# Tuning a nanobody against the lactose-specific PTS IIa component

The starting design is a 117-residue nanobody (VHH) that sits against a helical face of its target, the lactose-specific IIa component of the PTS system from Lactobacillales. Every complex described here is a computed model, and every binding outcome is a prediction, not a measurement.

Target sequence: MSDTKKADTQRLMQLIVKSSKVTSLAMQSMKSALAGDLSSARELLDEAKAKGVEAHNIQTEMIQLEIKGEASSPTLLAVHAQDHFMNSHLLLEMVGIVVEQQKQMKALQERVIKLEQVGETHE

Starting nanobody: QVQLQESGGGLVQAGGSLRLSCKASGILLRYYLTTWYRQAPGKERELVALIAPDGFIATVDSVKGRFTISRDNVQNTVYLEMNNLKPEDTAVYYCNAHNEYGPSDYWGQGTQVTVSS

Structure prediction before any mutation:
């Protein structure tokens, strides 16, 4: 019966599409953070994480089918979908680190500005 | 201005063929994940086929062997070649372009495909 294969193909295509959206939102978050807009960066990162949960749920469902012995053999489509999924999740983690680093950089810059203003006043 | 324009829909007898086009302006589809969706009356929009920037192609099982997706980078157009059409293929077909590395997610207005028995 091909019903399991049919559902797997659609899940794999959905995994590609959802993973692509995670990547897009993560990249937008990173660009906002690098431009100094930390509030937009946080909002976009939260949105990317929410979309990432959707992608992860598809992956979990596929793992559960494999444990039950109901999964089809690996295909090139499955490998490609897994690549998109794993790349999107790695990028999501890396962007989280970048956003945190930019928060610390902004705080440091503000302290430097205050010190420079005090120095100019006393000089 | 970014625009996706679908064309090529129409009325066709069962067993017939149509070729849908999604022509883009303002973006280059070679950098976009381009997806055809369809929505039949009273149903949710569903995936039909996709083509990735690297040229990877996938189609859902219900249309495998009957539908082919392709991209012409010179014409900046993505095609959906539909053969051996069935009444259940009747739907509005939508083109979506999504850039994995940017904010862009664009939709066309849709083109009607009607397959009569």
């Amino acid at each position: 019966m091909s019903d399991t294969k049919k559902a797997d193909t659609q899940r794999l295509m959905q995994l590609i599409v959802k993973s692509s959206k995670v990547t897009s939102l993560a990249m937008q978050s990173m660009k906002s953070a690098l431009a100094g807009d930390l509030s937009s960066a946080r909002e976009l990162l939260d949105e990317a994480k929410a979309k990432g949960v959707e992608a992860h749920n598809i992956q979990t469902e596929m793992i559960q089918l494999e444990i039950k012995g109901e999964a089809s053999s690996p295909t090139l489509l499955a490998v490609h979908a897994q690549d998109h999924f794993m790349n999107s999740h790695l990028l999501l983690e890396m962007v989280g680190i970048v956003v945190e680093q930019q928060k610390q950089m902004k705080a440091l810059q503000e302290r430097v500005i205050k010190l420079e203003q005090v120095g100019e006043t006393h000089e | 201005q970014v625009q996706l324009q679908e064309s090529g829909g129409g009325l066709v007898q069962a067993g017939g063929s149509l070729r849908l086009s999604c022509k883009a302006s303002g973006i280059l589809l070679r950098y976009y994940l381009t997806t055809w969706y369809r929505q039949a009356p009273g149903k949710e929009r569903e995936l039909v086929a996709l083509i990735a920037p690297d040229g990877f192609i996938a189609t859902v099982d219900s249309v495998k062997g009957r539908f082919t997706i392709s991209r012409d980078n010179v014409q900046n157009t993505v095609y959906l070649e539909m053969n051996n059409l069935k009444p259940e293929d009747t739907a509005v077909y939508y083109c979506n372009a999504h850039n994995e590395y940017g904010p862009s997610d664009y939709w066309g207005q849709g083109t009607q495909v009607t397959v009569s028995s």

Numbering runs sequentially along each chain, with no antibody scheme applied. Binder residues L47, L50, A58 and V60 gather around target M13, while L33 in CDR1 rests on target V17 and F56 in CDR2 covers target L76, L77 and H80. CDR3 makes mostly polar contacts, reaching target S20, K21, S24, K31 and H84. Each variant is compared with the parent sequence, meaning the best design up to that point.

## 1. L33->I/D105->N

Binder L33 leans on target V17, and D105 in CDR3 forms a salt bridge with target K21. It seems from the prediction that this variant binds far less strongly than the parent sequence.

No reliable pose emerges. Isoleucine moves the side-chain branch toward the backbone and asparagine removes the charge facing K21, so either replacement could be responsible.

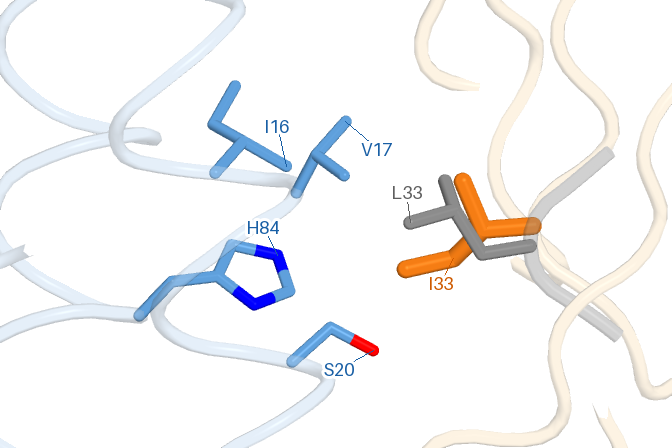
L33->I, with the old side chain in gray, the new one in orange, and target I16, V17, S20 and H84 in blue. The close-ups each come from a single predicted structure, whose polar contacts are dashed; a bond that most other predictions lack is treated as absent in the text.

## 2. D54->S/E100->P

Binder D54 only grazes target H80. E100 in CDR3 hydrogen-bonds to target S20 and H84, and its backbone pairs with that of target S24. Relative to the parent sequence, D54->S/E100->P is predicted to bind much worse.

The model cannot place the nanobody with confidence. Proline lacks both the carboxylate and a backbone NH, which makes it a plausible culprit, but its effect is not separated from the serine's.

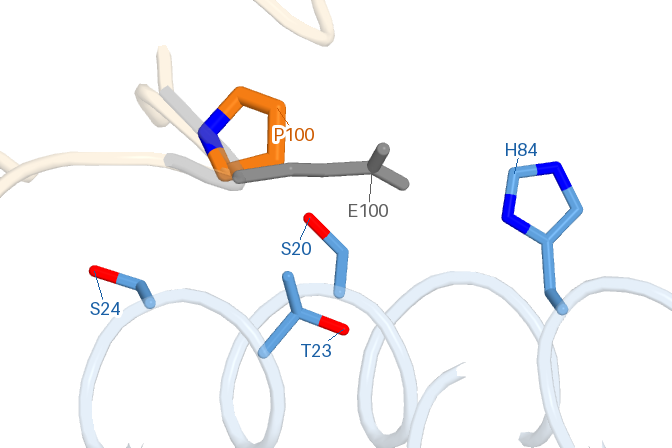
E100->P beside target S20, T23, S24 and H84.

## 3. E100->I

Here binder E100, the hydrogen-bond partner of target S20 and H84, is replaced alone. Predicted affinity declines steeply from the parent sequence.

Again there is no dependable pose. An isoleucine side chain cannot accept hydrogen bonds, which suggests that the glutamate's polar contacts help anchor CDR3.

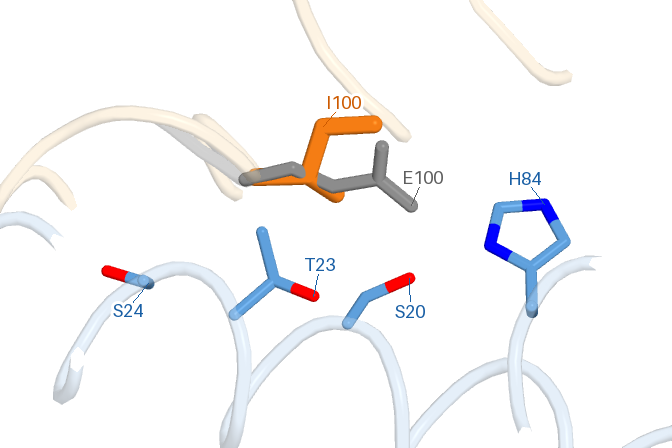
E100->I with target S20, T23, S24 and H84.

## 4. T35->W/G102->N

Binder T35 in CDR1 brushes target V17, and the backbone of G102 hydrogen-bonds to target S24. The modelled variant seems to bind less strongly than the parent sequence.

W35 reaches target I16 and V17, N102 bonds to target K31, and binder P103 settles against target S24 and M27. However, binder L33 loses V17, L47 loses target Q14, and E100 loses its backbone bond to S24. The new contacts may come at the price of displacing more useful ones.

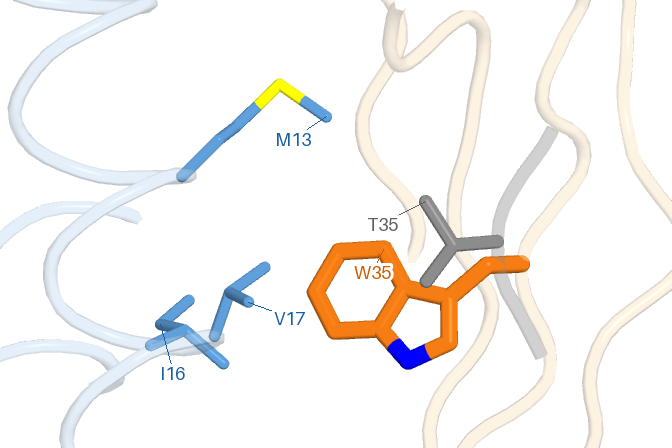
T35->W near target M13, I16 and V17.

## 5. T59->V

T59 in CDR2 makes only glancing contact with target T9 and M13. Relative to the parent sequence, T59->V is expected to bind about the same, and it is not kept.

Valine skims the same residues. It is close to threonine in shape, and the hydroxyl apparently contributes little here.

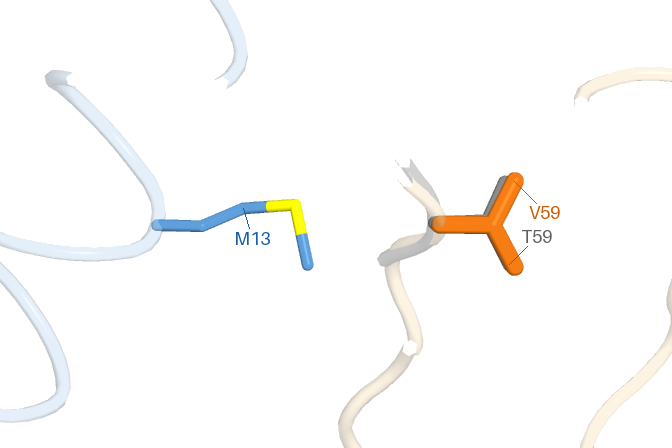
T59->V next to target M13.

## 6. Y101->G

Y101 in CDR3 lies against target T23 and hydrogen-bonds through its backbone to target K31. Computed affinity shows no real departure from the parent sequence, so tyrosine stays.

Glycine gives up the T23 contact but retains the backbone bond. At this stage, the ring seems dispensable.

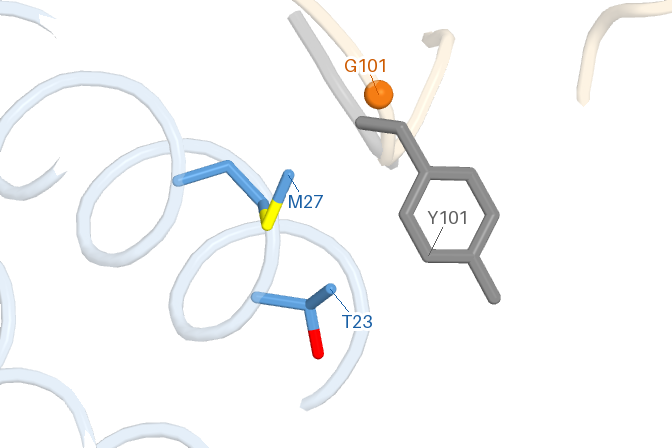
Y101->G alongside target T23 and M27.

## 7. F56->H/A58->W

In CDR2, F56 covers target L76, L77 and H80, and A58 tucks against target M13 and L77. This variant appears, by prediction, to bind far less strongly than the parent sequence.

No convincing complex results. Tryptophan may not fit where a methyl group sat, and histidine is a more polar partner for the target leucines, but the two effects cannot be told apart.

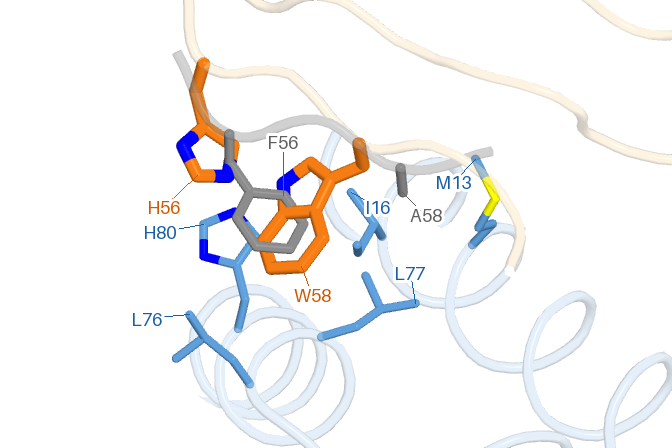
F56->H/A58->W among target M13, I16, L76, L77 and H80.

## 8. P103->K

P103 in CDR3 sits just within reach of target S24 and Q28. Relative to the parent sequence, P103->K probably binds the same in the model, and it is not carried forward.

Lysine makes fuller contact with Q28. Laying a flexible chain against a polar residue presumably earns little.

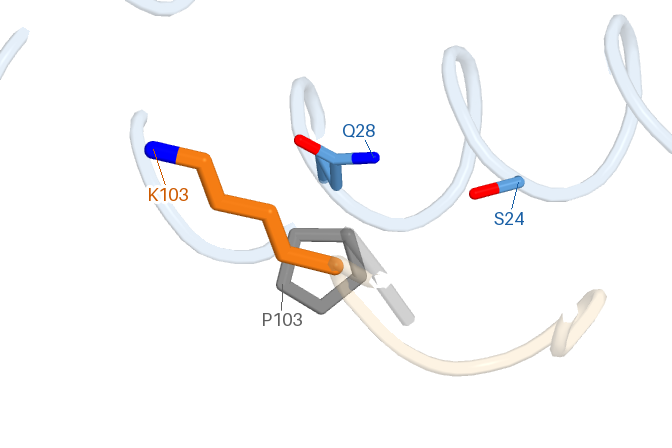
P103->K by target S24 and Q28.

## 9. L33->V

This replacement shortens binder L33, which rests on target V17. Predicted affinity drops sharply from the parent sequence.

The pose becomes uncertain even though valine is also hydrophobic. Leucine's extra reach, or its lack of a beta branch, seems to matter.

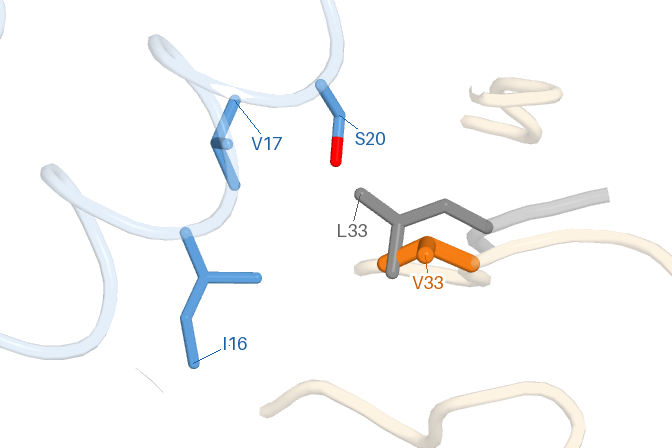
L33->V facing target I16, V17 and S20.

## 10. L33->W

The same binder leucine over target V17 now becomes a large aromatic. The computed result suggests that the variant binds far less strongly than the parent sequence.

There is no trustworthy pose to inspect. Together with the valine and isoleucine variants, this points to a site that needs leucine's particular shape as well as its hydrophobicity.

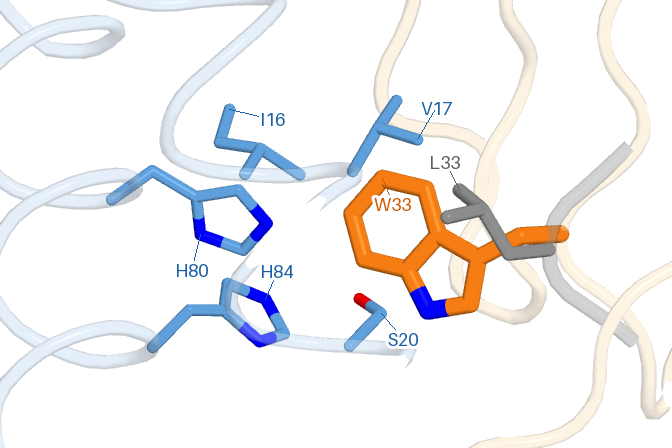
L33->W with target I16, V17, S20, H80 and H84.

## 11. E100->K/G102->V

Binder E100 bonds to target S20 and H84, and both E100 and G102 make backbone bonds to target S24. Relative to the parent sequence, this pair is predicted to bind worse.

The model settles on no clear arrangement. Lysine swaps a hydrogen-bond acceptor for a positively charged donor, and valine restricts the loop backbone, so both could contribute.

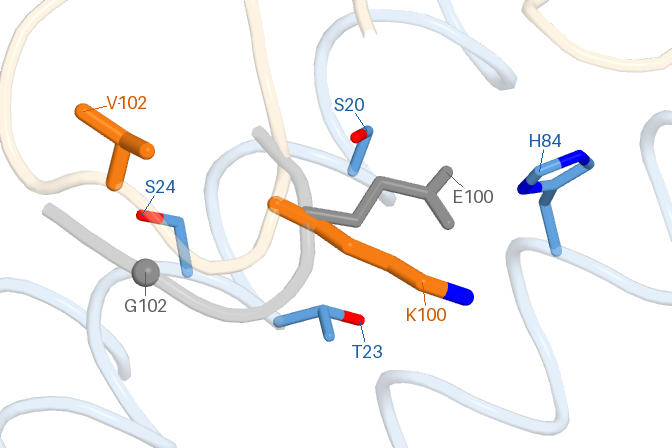
E100->K/G102->V near target S20, T23, S24 and H84.

## 12. A52->L

A52 in CDR2 has no consistent contact with the target. Predicted affinity improves over the parent sequence, and this variant becomes the new parent.

L52 reaches target H80 and H84. Histidine rings offer flat surfaces for an aliphatic side chain, and leucine probably fills space that alanine leaves empty.

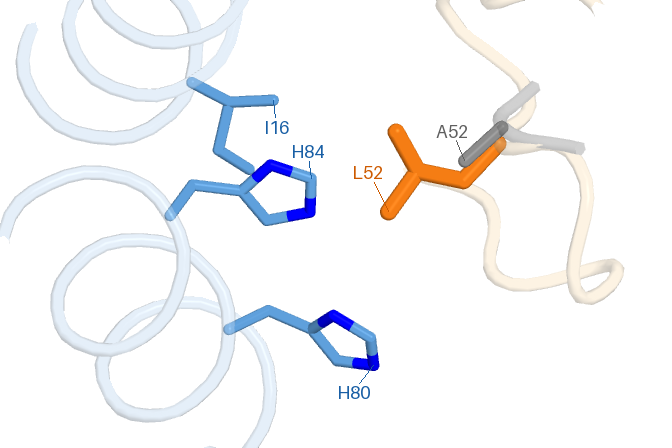
A52->L beside target I16, H80 and H84.

## 13. D54->L

Binder D54, nearby in CDR2, lightly touches target H80. It seems from the model that D54->L binds less strongly than the parent sequence, so aspartate stays.

Leucine finds no lasting partner on the target. The contacts explain little here, though a small polar residue may suit this part of the loop better than an unburied hydrophobic one.

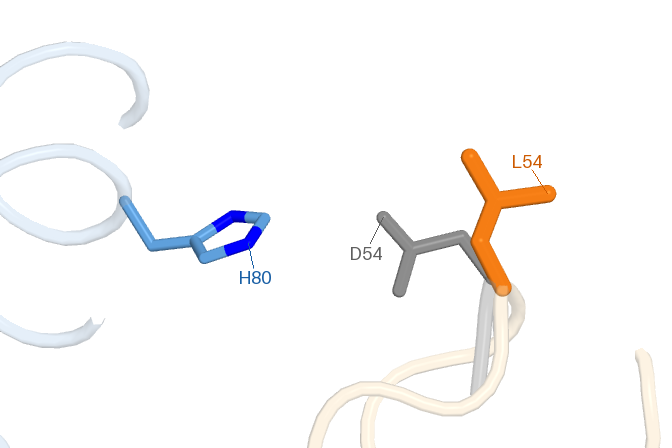
D54->L near target H80.

## 14. H98->N

H98 in CDR3 hydrogen-bonds to the side chain and backbone of target S20, and lies against S20 and K21. Relative to the parent sequence, H98->N is predicted to bind about the same, leaving the parent unchanged.

Asparagine preserves the S20 hydrogen bonds, which may be why it is tolerated. The K21 contact disappears, as do binder L52's contact with target H84 and the backbone bonds from E100 and G102 to target S24, all without an evident net cost.

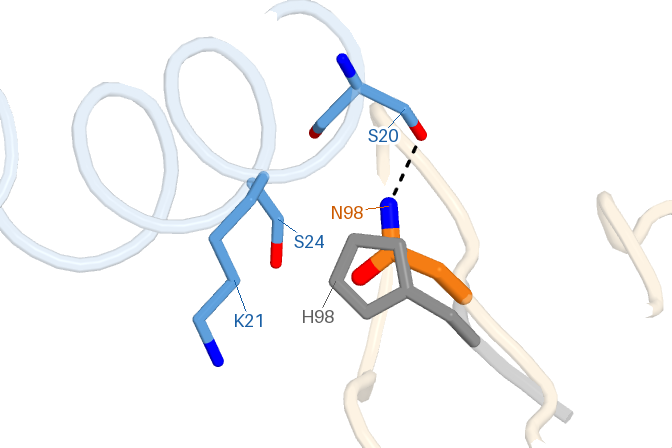
H98->N with target S20, K21 and S24.

## 15. F56->L/H98->N

The same replacement at binder H98, the partner of target S20, now accompanies one at F56, which covers target L76, L77 and H80. Computed affinity improves over the parent sequence, and both replacements are carried forward.

L56 touches the same target residues, while N98 rests against S20 without hydrogen bonds. Binder L33 gains target I16, D54 bonds to H80, and V60 reaches target Q10. Meanwhile, binder L52 loses target H84, and D61 loses its hydrogen bonds to target K6 and T9.

Since H98->N alone is neutral on the same parent, F56->L likely makes the difference, although it is not tested without N98. A smaller side chain may let the nanobody seat itself a little differently.

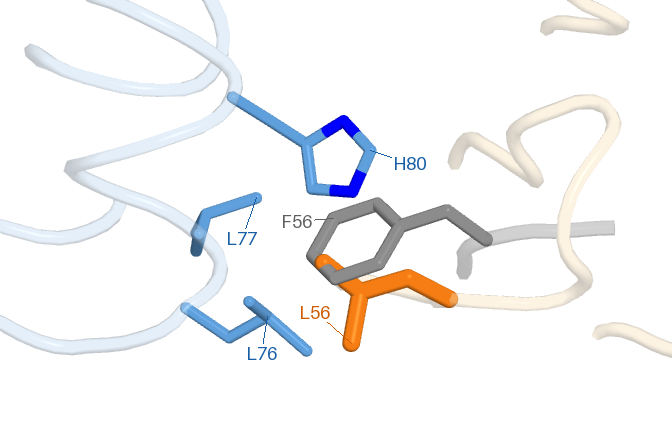
F56->L against target L76, L77 and H80.

## 16. P103->G

In the current parent, binder P103 makes backbone hydrogen bonds to target S24 and Q28 and touches target M27, Q28 and K31. The P103->G variant seems, as modelled, to bind more strongly than the parent sequence, and it takes over as parent.

Glycine keeps only the backbone bond to Q28. Elsewhere in CDR3, though, N98 gains a hydrogen bond to S24, and E100 regains its bond and close contact with target S20. Removing the proline ring may let the loop settle. Lysine brought no gain here on an earlier parent, so the benefit may depend on glycine's flexibility or on the intervening replacements.

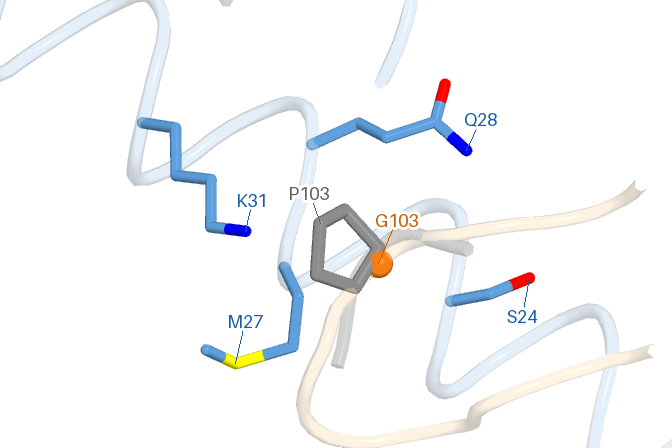
P103->G alongside target S24, M27, Q28 and K31.

## 17. E100->I/G102->E

Binder E100 now bonds to target S20 and H84 and lies against S20 and T23, while the G102 backbone bonds to target K31. Relative to the parent sequence, this variant is expected to bind worse, and it is dropped.

I100 retains the packing but not the hydrogen bonds. E102 keeps the backbone bond without forming a salt bridge to K31. Between them, binder Y101 loses the contacts it has in this parent with target T23, N87 and L91. The decline agrees with E100->I alone, although G102->E may share the blame.

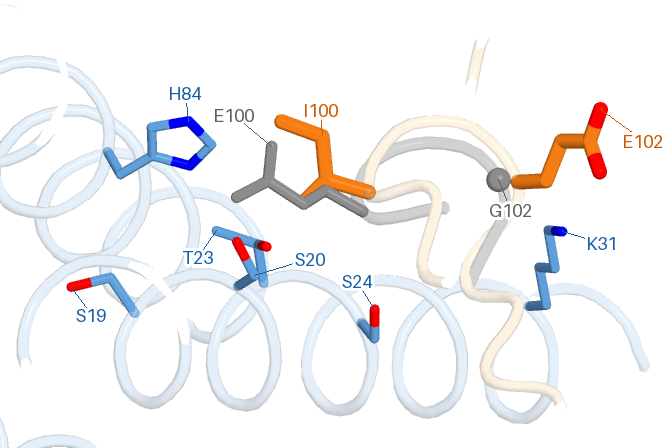
E100->I/G102->E among target S19, S20, T23, S24, K31 and H84.

## The best design and what the target favors

The best design carries A52->L/F56->L/H98->N/P103->G. It is predicted to bind far better than the starting nanobody, with moderate confidence in the modelled interface.

Final nanobody: QVQLQESGGGLVQAGGSLRLSCKASGILLRYYLTTWYRQAPGKERELVALILPDGLIATVDSVKGRFTISRDNVQNTVYLEMNNLKPEDTAVYYCNANNEYGGSDYWGQGTQVTVSS

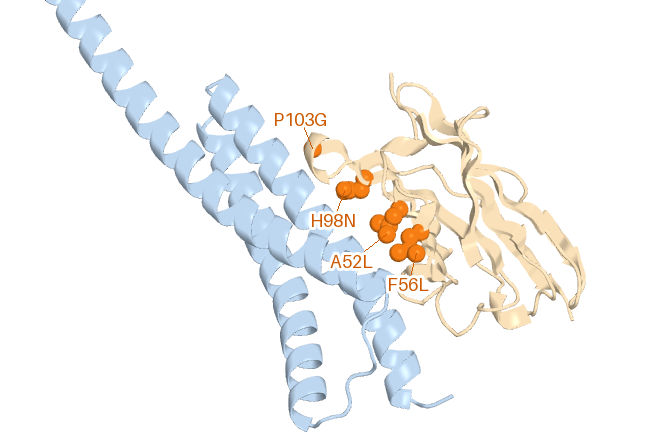
The whole final complex, with the target in pale blue, the binder in pale orange, and side chains that differ from the start as orange spheres.

The predictions favor closely fitted aliphatic side chains over the target's hydrophobic patch. That means leucine at binder position 33 against target I16 and V17, at 52 against target H80, and at 56 against target L76, L77 and H80. Binder L47, L50, A58 and V60 surround target M13, though none is tested individually.

For the polar contacts, the models favor glutamate at binder position 100 to bond with target S20 and H84, and aspartate at 54 beside H80. Binder D105 keeps its salt bridge to target K21, although its contribution is not isolated. Asparagine serves at binder position 98, and the glycines at 102 and 103 meet target K31 and Q28 through their backbones. Binder positions 59 and 101 look tolerant in the starting design, but Y101 is more engaged in the final one.

The predictions argue against shrinking or enlarging binder L33 and against making E100 or D54 hydrophobic. Tryptophan at 35 or 58, histidine at 56 and larger residues at 102 also look risky, though that evidence comes only from paired replacements.